Mutating a minibinder against 6,7-dimethyl-8-ribityllumazine synthase

The target was 6,7-dimethyl-8-ribityllumazine synthase from Saccharophagus degradans.

Target sequence: MTIKVIEGDFKASTGKYALLVSRWNSFVVEHLKDGAIDTLRRHGISDENIEVIYAPGAFEFPLAAQKLADAKRYDAIIALGAVIRGGTPHFDYVAGECTKGLAQVSLNAGLPITFGVLTVDSIEQAIERSGTKAGNKGAEAASTALEMVSLISKI

Starting binder sequence: NRKNMTKEEQLKELLEIFELAVKFAKREFKKGIKEGDEELLEEARMFMKKSIEHYLEEKEEILK

Predicted structure:
Amino acid sequence: MTIKVIEGDFKASTGKYALLVSRWNSFVVEHLKDGAIDTLRRHGISDENIEVIYAPGAFEFPLAAQKLADAKRYDAIIALGAVIRGGTPHFDYVAGECTKGLAQVSLNAGLPITFGVLTVDSIEQAIERSGTKAGNKGAEAASTALEMVSLISKI
Amino acid sequence: NRKNMTKEEQLKELLEIFELAVKFAKREFKKGIKEGDEELLEEARMFMKKSIEHYLEEKEEILK
Repeated sequence: MTIKVIEGDFKASTGKYALLVSRWNSFVVEHLKDGAIDTLRRHGISDENIEVIYAPGAFEFPLAAQKLADAKRYDAIIALGAVIRGGTPHFDYVAGECTKGLAQVSLNAGLPITFGVLTVDSIEQAIERSGTKAGNKGAEAASTALEMVSLISKI
Repeated sequence: NRKNMTKEEQLKELLEIFELAVKFAKREFKKGIKEGDEELLEEARMFMKKSIEHYLEEKEEILK
């Protein structure tokens, strides 16, 4: 093999993580937060390196994330929220603007921001994707953050 | 939106969400028994436990 392979791993996870948590749809979002924290703990991240920041909703995430990135004390941000179709024809657009705003902050700051925000058609779908670890978007976003922190440390 | 809801309306909405979470946990638990999947059984138990905790915390917050 002559091709060099560089990849993130989970062998010795480190870093300080900001969980940016939406208060909107809080019952579901608290399950996402549980999954994210559990994932970080299972990979050896101590509680002092995990901070939870509540924002009113996913719409406020880009500004909150910019402030967190500007503080320069986190190695990744894990965004946790739920946008549930509730009778407005524009819900996809709002979720998309949140995603685009977070992506812009991430690139500008050079900081991983991972996306554990559900965009679903019903509360039932939200529950199903915040349930077990195999189907918990918060856990998935935390795993991605750990891998990205590792990857960035190698490139 | 949330700011226009009475406490009674907020509690009803919370109960409806909790009932859906209980239904989901029961379904996952039955699946774990049927398939002999001990990991799924434990995850379903934990989901139910956390759902009760989140329900009670939210109920307390609404009633303040």

All structures and binding effects described here were computed, and none was measured.

The first trial, F47M+E58I, changed two residues in the binder's second helix. Phe47 lay against target His31 and Gly131, and Glu58 hydrogen-bonded to target Ser26. Predicted binding under these mutations was preserved, and the starting sequence remained the working design. Met47 kept only the Gly131 contact, while Ile58 rested on target Ser26 and Phe27, so losses and gains may have cancelled.

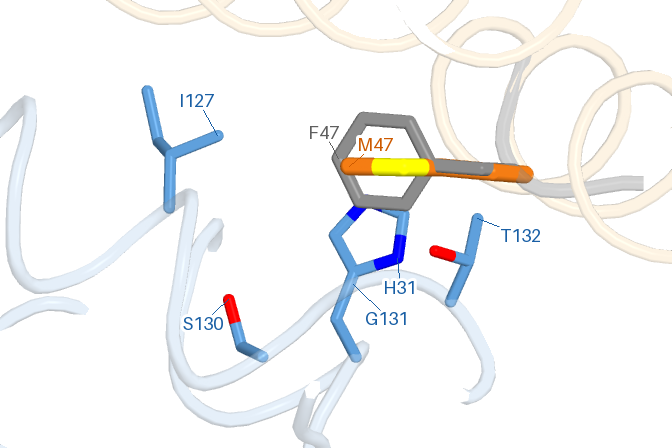
F47M beside target His31, Ile127, Ser130, Gly131 and Thr132, with the old side chain gray, the new one orange and target residues blue. These views use one predicted model apiece and draw its polar contacts as dashes; a bond that most other predictions lack is treated as absent in the text.

The second trial made L20N+F24A in the first helix, where Leu20 touched target Glu124 and Phe24 covered target Ile127, Glu128 and Gly131. The pair seemed to leave predicted affinity far lower and was discarded. The binder could no longer be placed reliably on the target. Lost nonpolar surface was a likely cause, though neither mutation was tested alone.

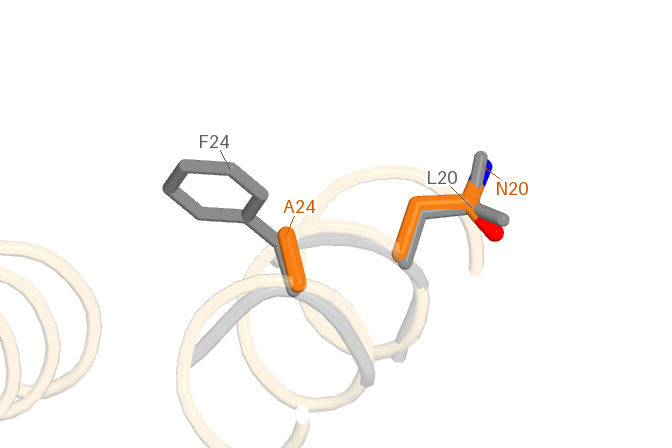
L20N+F24A, with the old binder superimposed on the new pose.

The third trial, R2Y, replaced a binder loop arginine that grazed target Asn25. The mutation left computed affinity essentially as it was and was not kept. Tyr2 found no lasting partner, suggesting that this position contributed little.

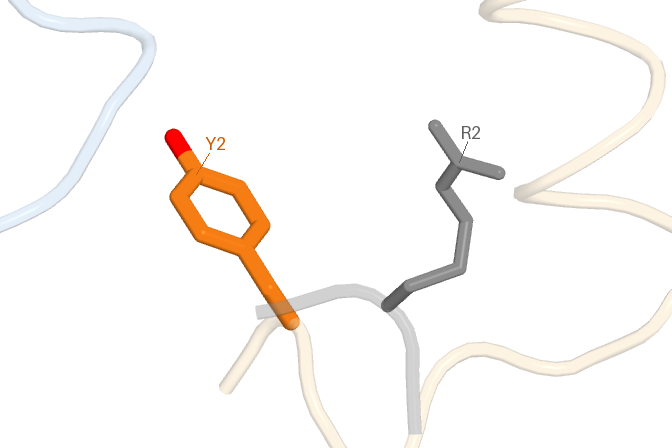
R2Y, with the old binder overlaid on the new pose.

The fourth trial, R2F+H54M, changed the same arginine along with binder His54, which lay against target Phe27, Glu30 and His31 and hydrogen-bonded to Asp34. With both in place, the binder was predicted to underperform the working design. Phe2 reached target Trp24, while Met54 kept Phe27 and Glu30 but lost His31 and Asp34. Methionine may have fitted this site less well, although its effect was not isolated.

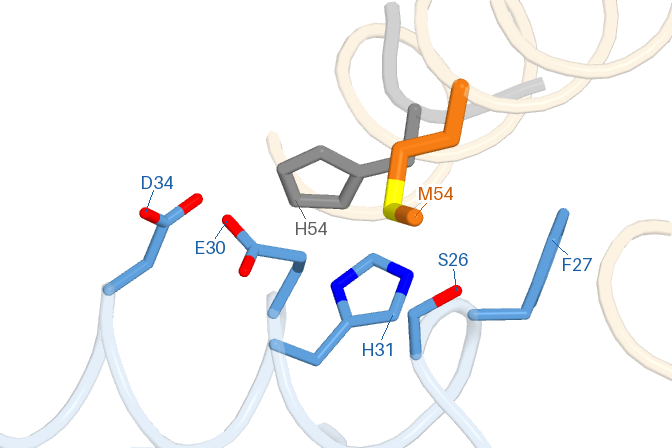
H54M with target Ser26, Phe27, Glu30, His31 and Asp34.

The fifth trial, F47Y, added a hydroxyl to the binder ring that touched target His31 and Gly131. Modelled binding improved, and the mutation entered the working design. Tyr47 touched the same residues, so the contacts did not explain the gain. A more polar ring edge may simply have suited these surroundings.

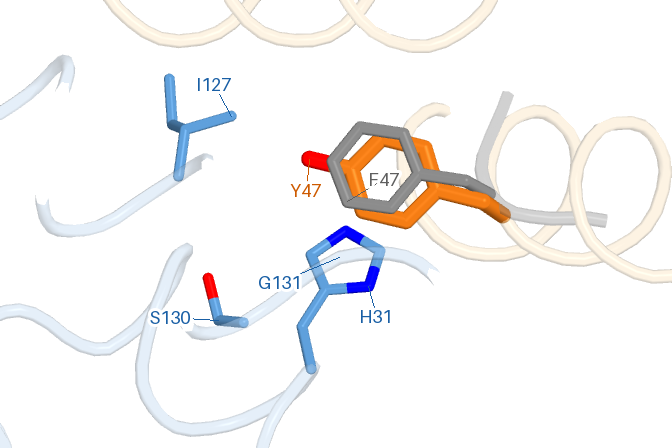
F47Y with target His31, Ile127, Ser130 and Gly131.

The sixth trial, F24R, put arginine in place of the binder ring covering target Ile127, Glu128 and Gly131. It appeared to leave predicted affinity much lower, and Phe24 stayed. No dependable binding arrangement emerged. Although arginine could in principle have paired with Glu128, a flexible, charged chain probably could not replace a flat ring over the isoleucine and glycine.

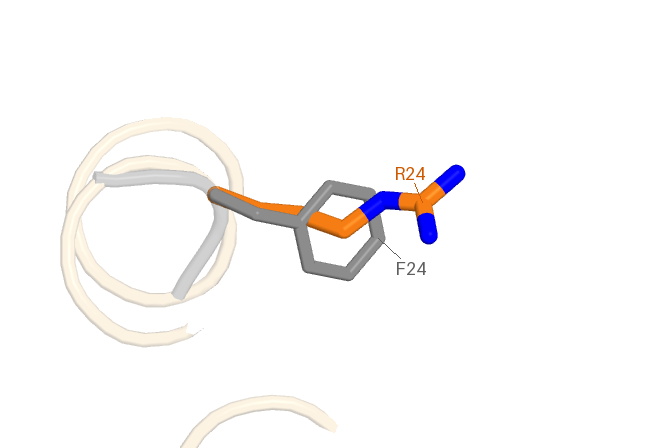
F24R, with the old binder superimposed on the new pose.

The seventh trial was Y47L+S51L. Binder Tyr47 rested on target His31 and Gly131, and binder Ser51 hydrogen-bonded to that histidine. The mutations greatly weakened predicted affinity and were dropped. The modelled complex was too uncertain to assign contacts. Removing the ring, crowding the serine's small site, or both could have disrupted the fit around His31.

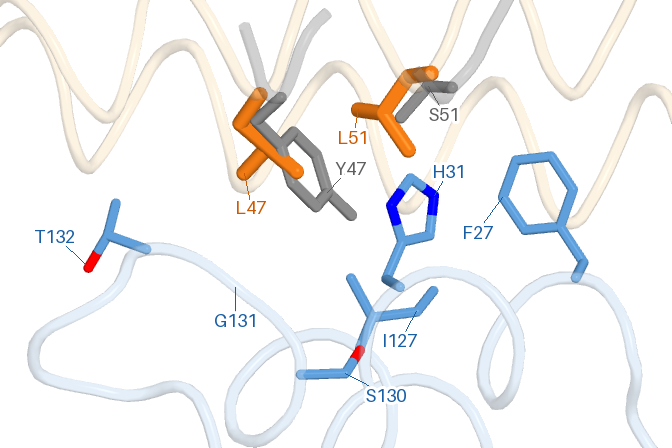
Y47L+S51L with target Phe27, His31, Ile127, Ser130, Gly131 and Thr132.

The eighth trial, N1H, changed the binder's first residue, which had no stable contact with the target. With histidine there, the binder roughly matched the working design in predicted binding, and Asn1 was retained. His1 lay against target Trp24 and Pro89, but contacts made by a presumably mobile chain end may have been worth little.

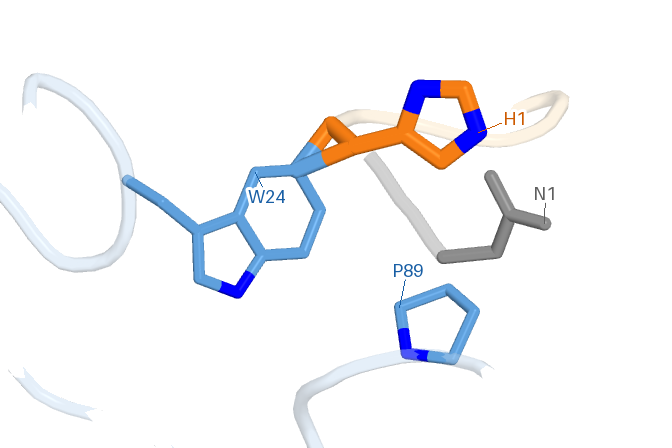
N1H near target Trp24 and Pro89, with the old binder overlaid on the new pose.

The ninth trial, Y47F+H54Y, restored phenylalanine beside target His31 and Gly131 and enlarged the binder residue that met target Phe27, Glu30, His31 and Asp34. Predicted binding was impaired, so the working design stood. Both positions kept their partners, and Tyr54 added a hydrogen bond to the Glu30 backbone. Undoing the favorable F47Y plausibly contributed, which left the effect of Tyr54 uncertain.

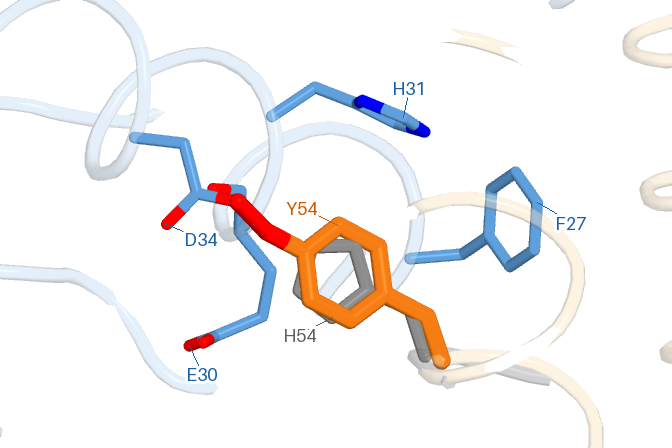
H54Y with target Phe27, Glu30, His31 and Asp34.

The tenth trial was R2Y+K50N. In the working design, Arg2 leaned on target Trp24 and Lys50 on target Asp34. Computed affinity seemed to stay where it was, and neither mutation was adopted. Tyr2 again had no steady partner, while Asn50 touched and hydrogen-bonded to Asp34. A neutral hydrogen-bond donor could apparently stand in for lysine here.

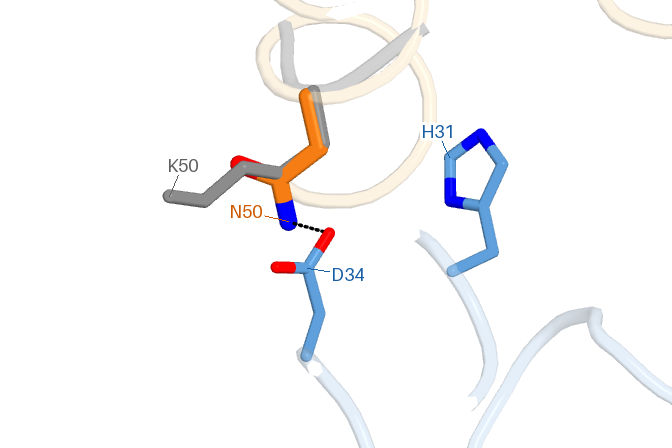
K50N with target His31 and Asp34.

The eleventh trial, N1L+E28S, changed the binder's unengaged Asn1 and its Glu28, which rested on target Thr132. The pair left expected affinity about the same and was set aside. Leu1 met target Trp24, whereas Ser28 only brushed Thr132. Either both contacts were minor or their changes offset each other.

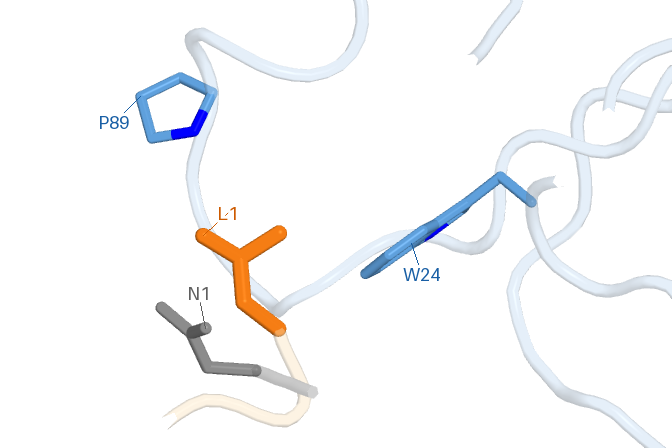
N1L with target Trp24 and Pro89.

The twelfth trial, F24Y+E58Q, altered the binder ring over target Ile127, Glu128 and Gly131 and the glutamate bonded to target Ser26. So modified, the binder slightly outperformed the working design in predicted binding and replaced it. Tyr24 kept the ring's contacts and added hydrogen bonds to the side chain and backbone of target Thr132. Gln58 kept the Ser26 bond, packed against target Ser26 and Phe27, and bonded to the latter's backbone. Either mutation could have supplied the gain.

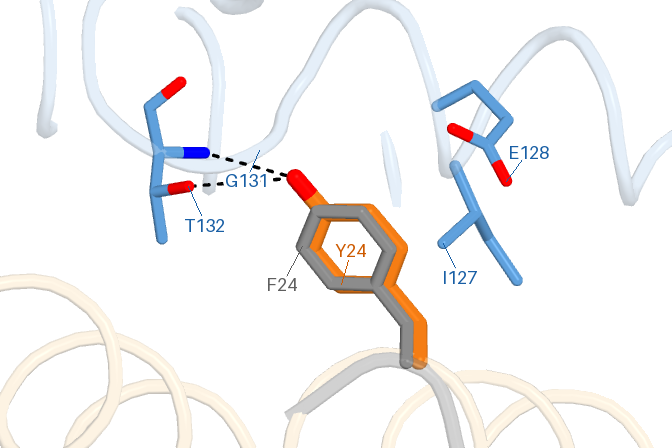
F24Y with target Ile127, Glu128, Gly131 and Thr132.

The thirteenth trial, K50V+Q58E, replaced the binder lysine beside target Asp34 and the new glutamine on target Ser26 and Phe27. Modelled binding was impaired, and both mutations were rejected. Val50 touched target His31 instead of Asp34, while Glu58 kept the hydrogen bonds but no longer packed against Ser26. Depriving Asp34 of a polar partner, or restoring negative charge near target Glu30, may have been responsible.

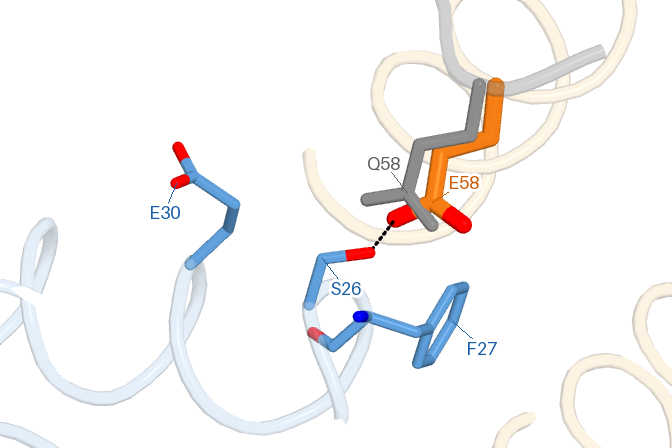
Q58E with target Ser26, Phe27 and Glu30.

The fourteenth trial, R27K+K50S, shortened binder Arg27, which formed a salt bridge with target Glu128, and binder Lys50, next to target Asp34. Predicted affinity appeared slightly lower, and the working design was unchanged. Lys27 scarcely reached Glu128, and Ser50 only grazed target His31 and Asp34. Reach toward these acidic residues probably mattered modestly.

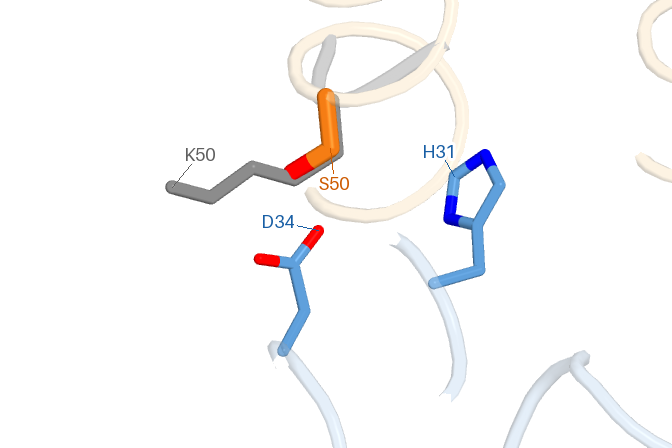
K50S with target His31 and Asp34.

The fifteenth trial was E43D+H54I. Binder Glu43 touched target Thr132 and Lys133 and bonded to the latter's backbone, while binder His54 touched target Phe27, Glu30 and His31 and bonded to Asp34. The pair slightly improved predicted affinity and joined the working design. Both new residues kept the packing but lost the hydrogen bonds. Binder Lys50 gained a salt bridge to Asp34 and contact with His31, although binder Gln58 lost its packing. Unlike methionine earlier, Ile54 still touched His31, which may have helped, but Asp43 could also have contributed.

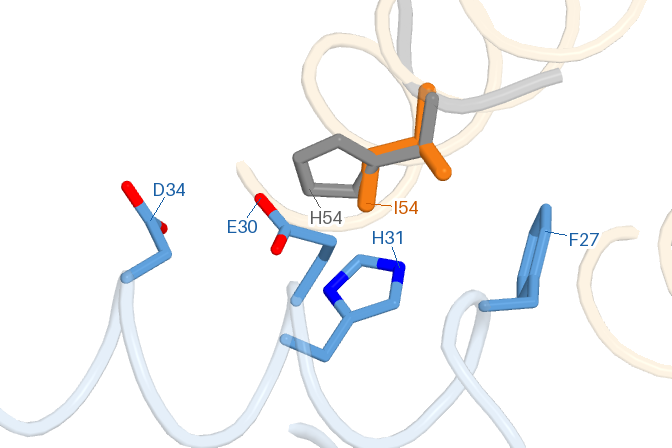
H54I with target Phe27, Glu30, His31 and Asp34.

The sixteenth trial, K3Y+M46Q, changed a loop residue and a second-helix residue, neither in steady contact with the target. With these in place, the binder was predicted to match the working design, which was retained. Tyr3 met target Trp24 and Gln46 remained unengaged, again suggesting that contact with Trp24 offered little.

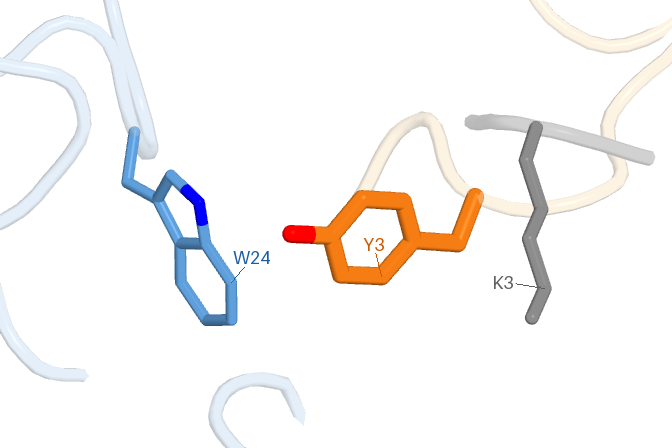
K3Y with target Trp24.

The best design overall carried F24Y+E43D+F47Y+H54I+E58Q. It was predicted to bind far better than the starting design, and its interface was modelled with confidence.

Final binder sequence: NRKNMTKEEQLKELLEIFELAVKYAKREFKKGIKEGDEELLEDARMYMKKSIEIYLEQKEEILK

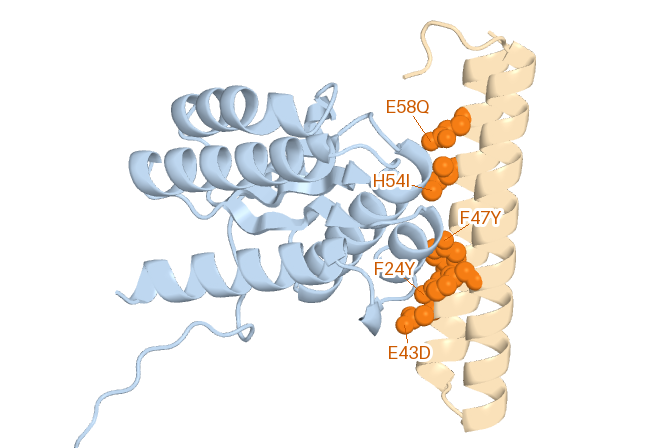
The whole final complex, with the target pale blue, the binder pale orange and side chains that differ from the start as orange spheres.

The predictions favored a binder whose first helix laid nonpolar Ile17, Phe18, Leu20 and Ala21 across target Phe27, Ile123, Glu124 and Ile127. They favored an aromatic ring at binder position 24, over target Ile127 and Gly131, and tyrosine at 47, against target His31, with the small Ser51 bonding to that histidine. Isoleucine at binder position 54 and glutamine at 58 suited the patch around target Phe27, and aspartate at 43 suited target Thr132 and Lys133, though each arrived with another mutation. Binder positions 27 and 50 appeared to need polar side chains long enough to reach target Glu128 and Asp34, respectively. Remodelling the binder's first three residues brought no predicted benefit. The changes to avoid most were removing the ring at position 24 and placing leucines together at 47 and 51.